Designing an antibody against a Fusobacterium mortiferum tail fiber protein

The target is the putative tail fiber protein gp53-like C-terminal domain-containing protein from Fusobacterium mortiferum: MDNLIRINSDINTNILIKTGIFNSKVASGEENTIFFETPFPYKCIAVLVVDSGTSGVAITSWKIHATPTRTSFRAYYTNVQGNASSPYLTYLAIGY

The starting antibody Fv, with its heavy chain (HC) and light chain (LC) each numbered sequentially: VH: QVQLVQSGGEVKKPGASVKVSCKASGYPIEEGDISWVRQAPGQGLEWMGWIDPGDGETKYAQKVQGRVSMTIDTHTSTANMELRSLRSDDTAVYYCAKLKFYGYGYEDGYFIDVWGQGTTVTVSS VL: DVVMTQSPLSLPVTLGQPASISCRSSQSLLIGGGVNILSWFQQRPGQSPRRLIYKASIRDSGVPDRFSGSGSGTDFTLKISRVEAEDVGVYYCMQGLQEPLTFGGGTKVEIK

Computed backbone of the complex, before any changes:
């Protein structure tokens, strides 16, 4: 039996999920602004990110900075192992 | 070009309020926090607070806590600072400034990237 | 609060001669990656501040190379290798590591 997930009844609208892959063109520690392909109609509730680099040459840790907007979120990376030059992140964003 | 363009100077009486606007151009206002800094005549620079464009979260300097409100309207790319219950020692040039973030792991900090041209507020009885 | 102390407060300089401005913070401004959260600004008479140096030593775009920044941790220096007439103004250091953001008291550079 699958688990039933219920959305908080204080939000009487459809929950939207947006995903994407982003390639950073700035140095480690510098902030990236990542724009959703289309904005959320009302609000971005949360964004989760993960390092999705291409090889074992470098490992990065990505951190969200500041609260996401309807249009974008901000993130930066730190090198954990090796030195990434243009690392990738994959994101999952939830909002309405 | 990245620019912050502020509203014109104002003369106010003690007890009044002033609202200074700051329009961002050349970049999406969401890309960085906006800070406000003031400078009394012949004096140094004093930080007043900043606002996060994402959720409108603010942090105010102790000296102006309770009298200041900062907002951002992302549709018009405009930040506003309102200072209420003005006193003569609020006479100053008020600057908006774009913050630039830098982080390393859990350590982080801010640089000021761009300054507005300043707005002179004169409070006289 | 992080206290930023500049010296000297007034710096009269002969044209073409070097100038050196000191800034000291009450706490270390160094974070990981070897980065100091320290900026230098120039304010010419009647103008808004302009960034000269960030991360203690990186010159902002369009800033002449006669300006240089050095130091780490708590002690920082701004140098002007050959002062020009256009360099007259007040110079401020700023720390951005902890709220509230705090500035040095300023150093007024003037031609004698």

All structures and binding effects here are computed rather than measured, so they may be mistaken.

Problem: What does HC P28I, in CDR-H1, do to the starting design?

Solution: Predicted binding is about the same. Isoleucine rests against target F35 just as proline does, so either nonpolar side chain seems to serve. The starting design remains the baseline.

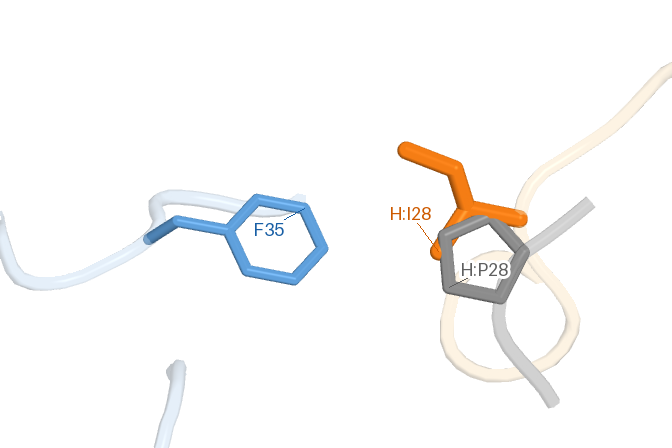
HC P28I beside target F35, with the old side chain gray, the new one orange and the target blue. In every panel, a dashed line is a polar contact in that particular model; the text goes by what most predictions agree on, which may be fewer bonds.

Problem: What happens when HC G103D and Y104R put charges into CDR-H3?

Solution: Computed binding goes down sharply, and both changes are dropped. In the baseline, HC G103 hydrogen-bonds to target G29, backbone to backbone, and HC Y104 lies against target T78. The variant cannot be placed reliably, so its contacts are unknown and neither change can be singled out.

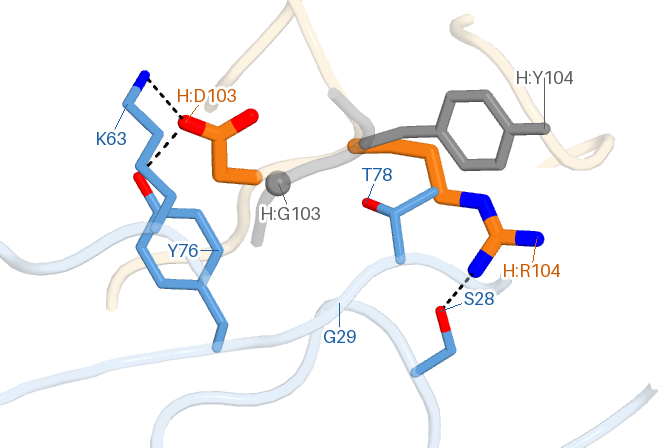
HC G103D and Y104R with target S28, G29, K63, Y76 and T78.

Problem: How does HC G103Y fare on its own?

Solution: Predicted binding is far weaker, again with no dependable bound structure. Glycine has no side chain and allows unusual backbone angles, so a bulky ring may prevent the loop from settling against target G29. Glycine stays.

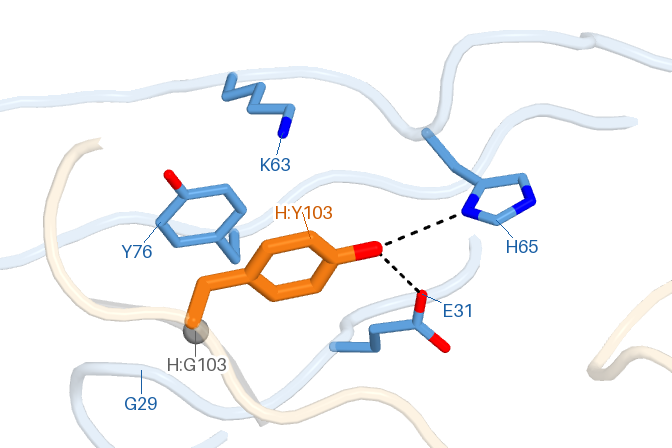
HC G103Y with target G29, E31, K63, H65 and Y76.

Problem: What follows from reversing a charge in CDR-H2 with HC D55R?

Solution: The variant is predicted to bind more tightly and becomes the baseline. Aspartate touches and hydrogen-bonds to target T67. Arginine stays engaged there, touches target P68 and reaches out to hydrogen-bond with the backbone of target C44 and I45. Its long side chain ends in donors suited to backbone carbonyls, which probably outweighs the nearby positive charge of target K43. HC D52 also gains a hydrogen bond to target T67, and HC P53 meets target R74.

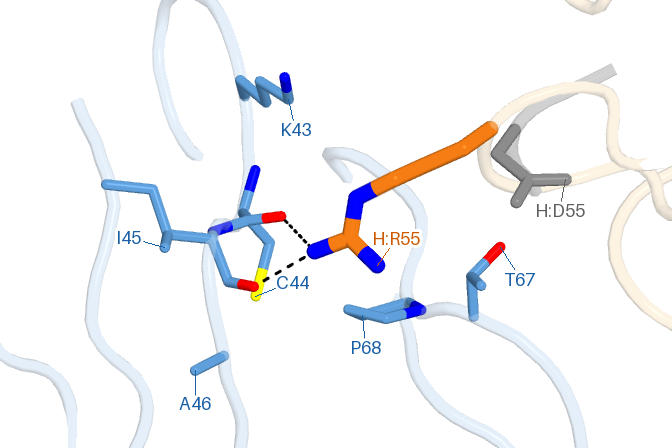
HC D55R with target K43, C44, I45, T67 and P68.

Problem: Does lengthening a nearby acid, with HC D52E, matter?

Solution: Computed binding goes up, and the change is carried forward. Glutamate keeps aspartate's hydrogen bonds to the backbone and side chain of target T67 and now also packs against that residue. The extra methylene may give a closer fit, even though HC P53 loses contact with target R74, and HC R55 with target P68.

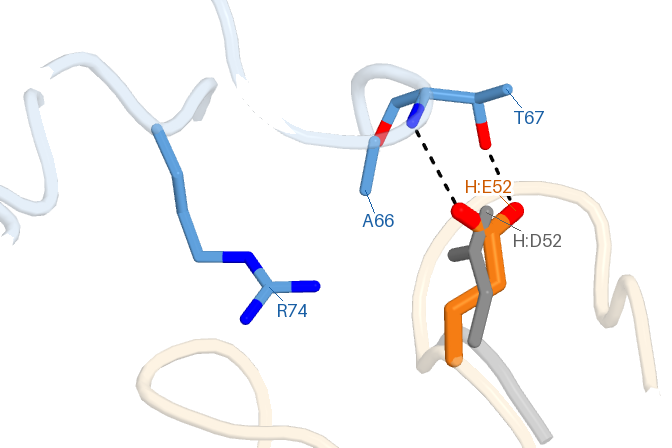
HC D52E with target A66, T67 and R74.

Problem: What do the nonpolar changes HC G54V and R55M do in the same loop?

Solution: They bring a large predicted loss and are discarded. Valine packs against target T67, which glycine only grazes. Methionine touches it too but cannot supply arginine's hydrogen bonds to the backbone of target C44 and I45. CDR-H1 also loses contacts with target T33, F35 and T71, while gaining a bond to target R74. Losing arginine is a plausible cause, though valine may contribute.

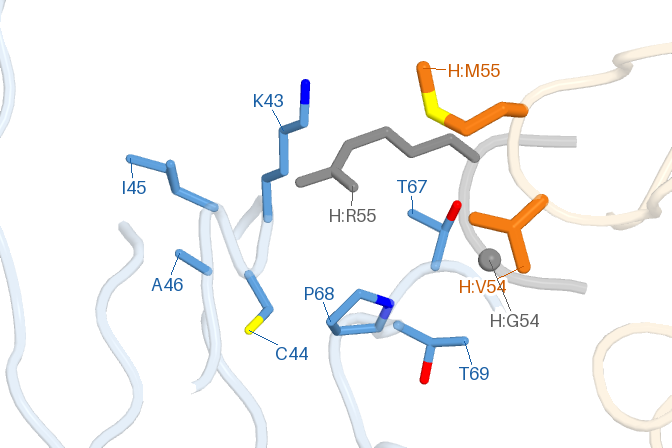
HC G54V and R55M with target K43, C44, I45, T67, P68 and T69.

Problem: What is the effect of a small polar side chain in CDR-H3, through HC G103N?

Solution: It is predicted to impair binding, so the baseline holds. The backbone bond to target G29 survives, and asparagine meets target Y76. However, HC Y104 leaves target T78, and HC G105 loses its backbone bonds to target Y76 and T78. A side chain here seems to displace the neighboring stretch of loop.

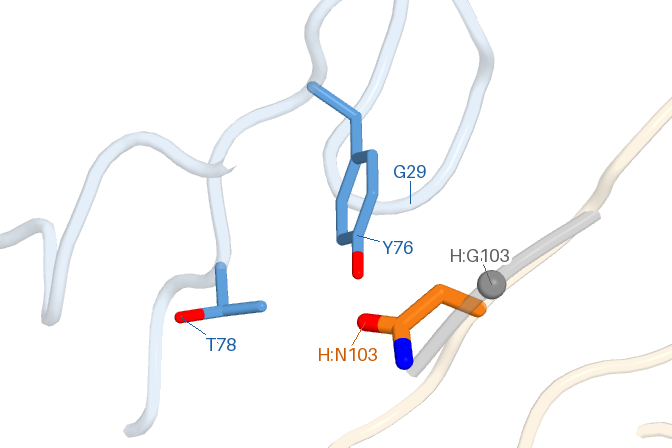
HC G103N with target G29, Y76 and T78.

Problem: What about HC G105L and Y106D, further along CDR-H3?

Solution: Predicted binding is stronger, and both changes join the baseline. Leucine preserves glycine's backbone bonds to target Y76 and T78 while adding packing against target T60, T78 and V80, whose methyl groups suit a nonpolar partner. Aspartate forms a salt bridge with target K63, which tyrosine hardly reaches. Either change or both could account for the gain.

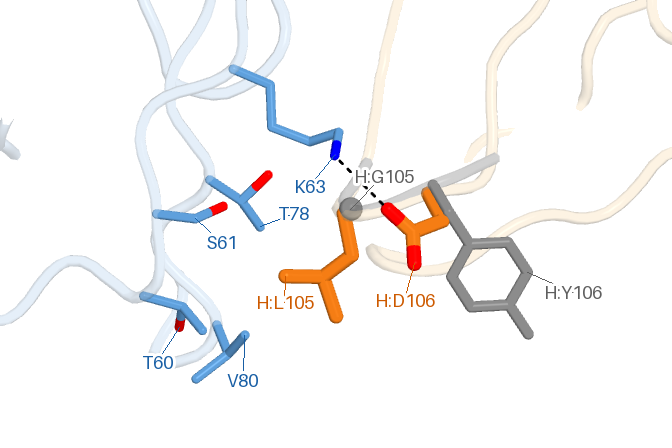
HC G105L and Y106D with target T60, S61, K63, T78 and V80.

Problem: How do the shorter side chains of HC E30D in CDR-H1 and HC F101S in CDR-H3 perform?

Solution: Computed binding goes down, and neither is kept. HC D30 hydrogen-bonds to target T69 and T71 but lacks glutamate's contact with target F35. HC F101 lies against target E31, H65 and Y76, whereas serine bonds to the first, touches the second and loses the third. New hydrogen bonds elsewhere, to target S28 and H65, apparently do not make up for the lost packing, although the changes cannot be judged separately.

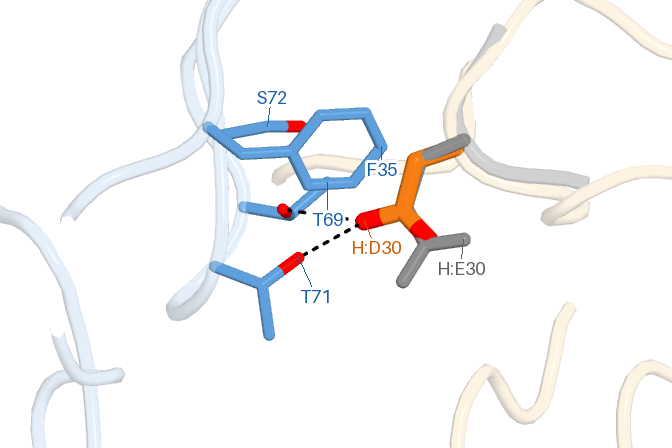
HC E30D with target F35, T69, T71 and S72.

Problem: What does shortening the adjacent acid, with HC E31D, do?

Solution: Predicted binding hardly moves, and glutamate stays. Packing against target T33 gives way to a hydrogen bond with the same residue, which looks like an even trade.

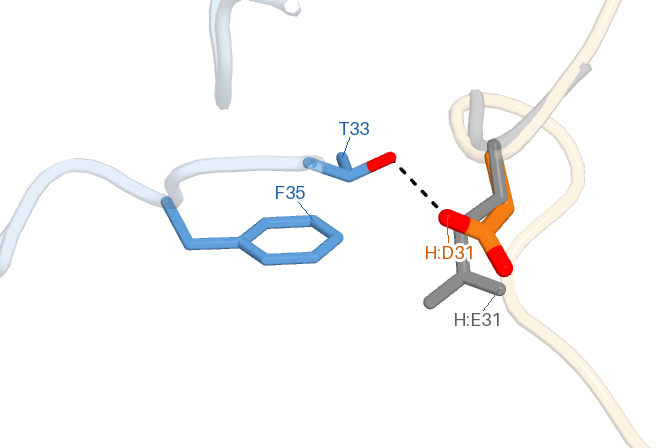
HC E31D with target T33 and F35.

Problem: How does the design respond to HC Y110S in CDR-H3?

Solution: It is predicted to bind much more weakly, so tyrosine is retained. Tyrosine both packs against and hydrogen-bonds to target H65. Serine also has a hydroxyl but is probably too short to stand in for it. The variant's own contacts are uncertain because it has no reliable placement.

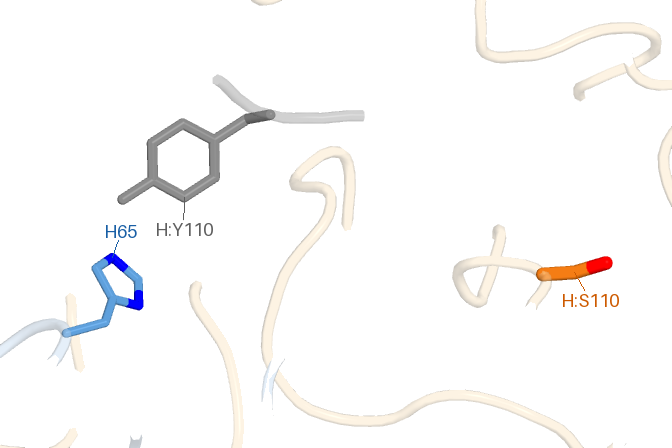
HC Y110S near target H65, with the variant laid onto the baseline's pose.

Problem: What comes of exchanging one positive residue for another in CDR-H3, with HC K100R?

Solution: Computed binding stays level, and the baseline is unchanged. Arginine forms a salt bridge with target E30, which lysine only brushes, while HC L105 loses touch with target T60. These effects may cancel, or the bridge may add little.

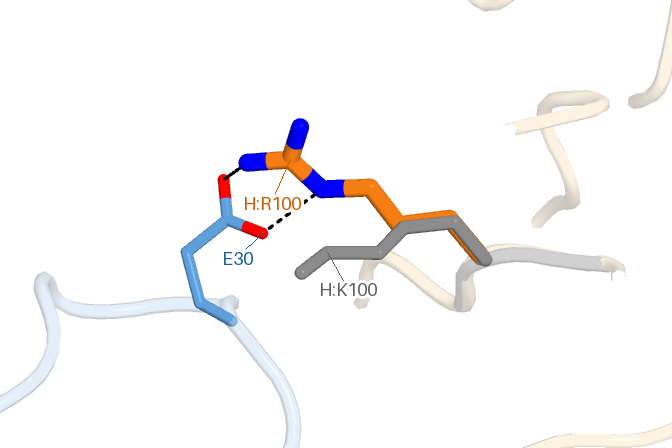
HC K100R with target E30.

Problem: Does swapping rings with HC Y104H make a difference?

Solution: There is no clear predicted gain or loss, and tyrosine stays. It lies against target T78 and V80, while the smaller histidine keeps only the T78 contact. HC L105 again leaves target T60, suggesting that these lost contacts are dispensable.

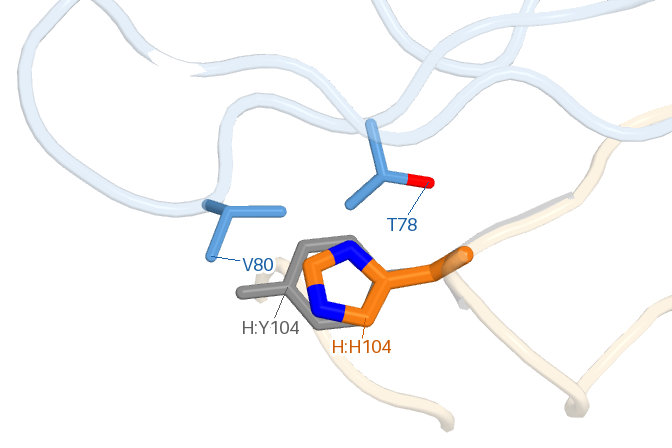
HC Y104H with target T78 and V80.

Problem: What happens when HC F101Y and Y110L are combined?

Solution: Predicted binding is weaker, and the pair is set aside. HC Y101 still meets target E31 and H65 but no longer target Y76. HC L110 makes no lasting contact, giving up tyrosine's hold on target H65. HC Y102 gains a bond to the backbone of target S28. The serine variant makes the loss of HC Y110 a likely cause, but both changes may matter.

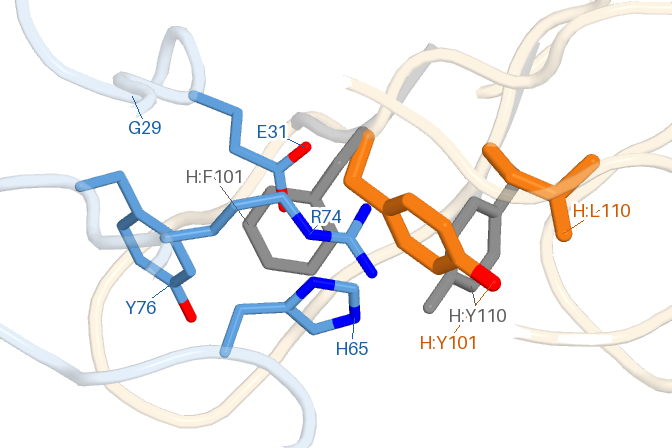
HC F101Y and Y110L with target G29, E31, H65, R74 and Y76.

Problem: What do HC P28L in CDR-H1 and HC E57Y in CDR-H2 do together?

Solution: They leave predicted binding much as it is and are not adopted. Leucine takes over proline's contact with target F35. Tyrosine settles against target T67, which glutamate scarcely touches, yet the added contact brings no evident benefit in this pairing.

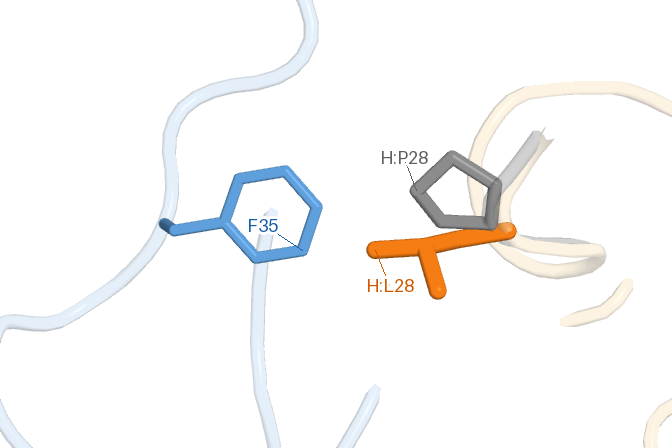
HC P28L with target F35.

Problem: How does a branched side chain fare in CDR-H3, with HC Y104I?

Solution: The variant is predicted to bind more weakly and is dropped. Tyrosine's packing against target T78 and V80 is lost, and isoleucine only skims the surface, though the backbone of HC L105 gains a bond to target K63. Since histidine is tolerated, a flat ring may matter more here than hydrophobicity.

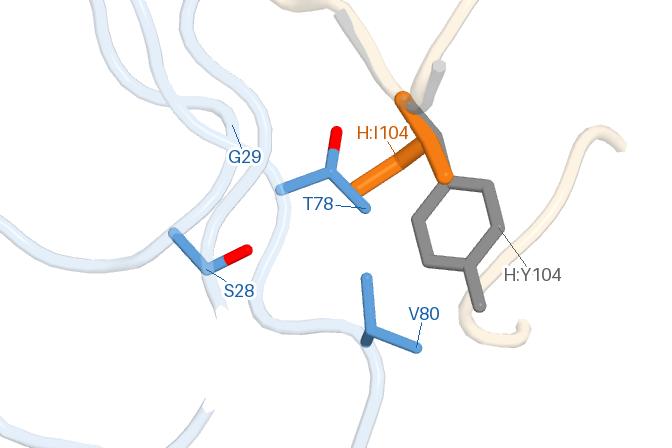
HC Y104I with target S28, G29, T78 and V80.

Problem: What results from HC G32L in CDR-H1 with HC R55K in CDR-H2?

Solution: The pair gives a predicted loss, so the baseline stands. Leucine, like glycine, makes only marginal contact with target R74. Lysine keeps the charge and touches target T67, but lacks arginine's hydrogen bonds to target C44, I45 and T67. CDR-H1 also rearranges, gaining bonds to target T33, S72 and R74 while losing contacts with target F35, T69 and T71. Charge alone seems not to replace arginine, although leucine could also be responsible.

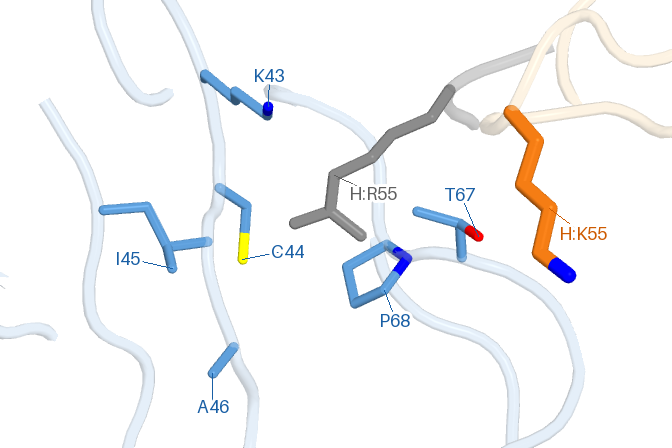
HC R55K with target K43, C44, I45, T67 and P68.

The best design carries HC D52E, D55R, G105L and Y106D. Its interface is modelled with confidence, and its predicted binding is far stronger than that of the starting design.

Its sequence is: VH: QVQLVQSGGEVKKPGASVKVSCKASGYPIEEGDISWVRQAPGQGLEWMGWIEPGRGETKYAQKVQGRVSMTIDTHTSTANMELRSLRSDDTAVYYCAKLKFYGYLDEDGYFIDVWGQGTTVTVSS VL: DVVMTQSPLSLPVTLGQPASISCRSSQSLLIGGGVNILSWFQQRPGQSPRRLIYKASIRDSGVPDRFSGSGSGTDFTLKISRVEAEDVGVYYCMQGLQEPLTFGGGTKVEIK

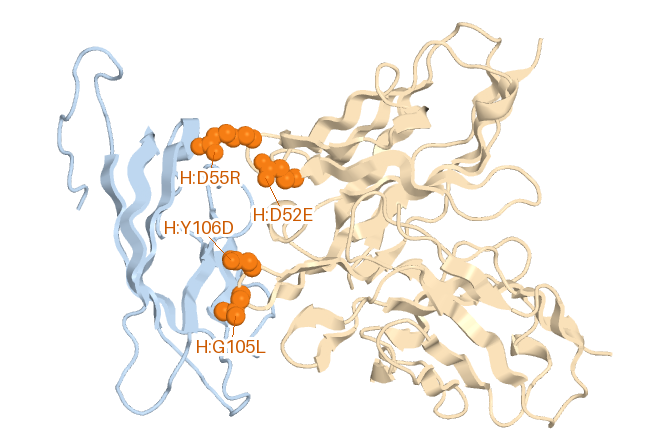
The whole final complex, with the target pale blue, the binder pale orange and the side chains that differ from the start as orange spheres.

The predictions favor an interface carried mainly by CDR-H2 and CDR-H3. In CDR-H2 they prefer long polar side chains: HC E52 against target T67, and HC R55 donating hydrogen bonds to the backbone of target C44 and I45. In CDR-H3 they favor glycine at HC 103 beside target G29, a ring at HC 104 against target T78, and tyrosine at HC 110 on target H65. They also favor the pairing of nonpolar HC L105, near target T78 and V80, with acidic HC D106 opposite target K63. HC F101 looks worth keeping, although it is only ever changed alongside another residue.

Salt bridges from HC D33 to target R74 and from LC K55 to target E30 appear in both the starting and final designs but are untested. HC 28, 31 and 100 accept similar side chains with little predicted effect. The predictions argue against adding a side chain at HC 103, removing the rings at HC 104 or 110, and probably replacing HC R55. An extra contact is no assurance of a predicted gain, especially when it costs existing backbone hydrogen bonds or aromatic packing.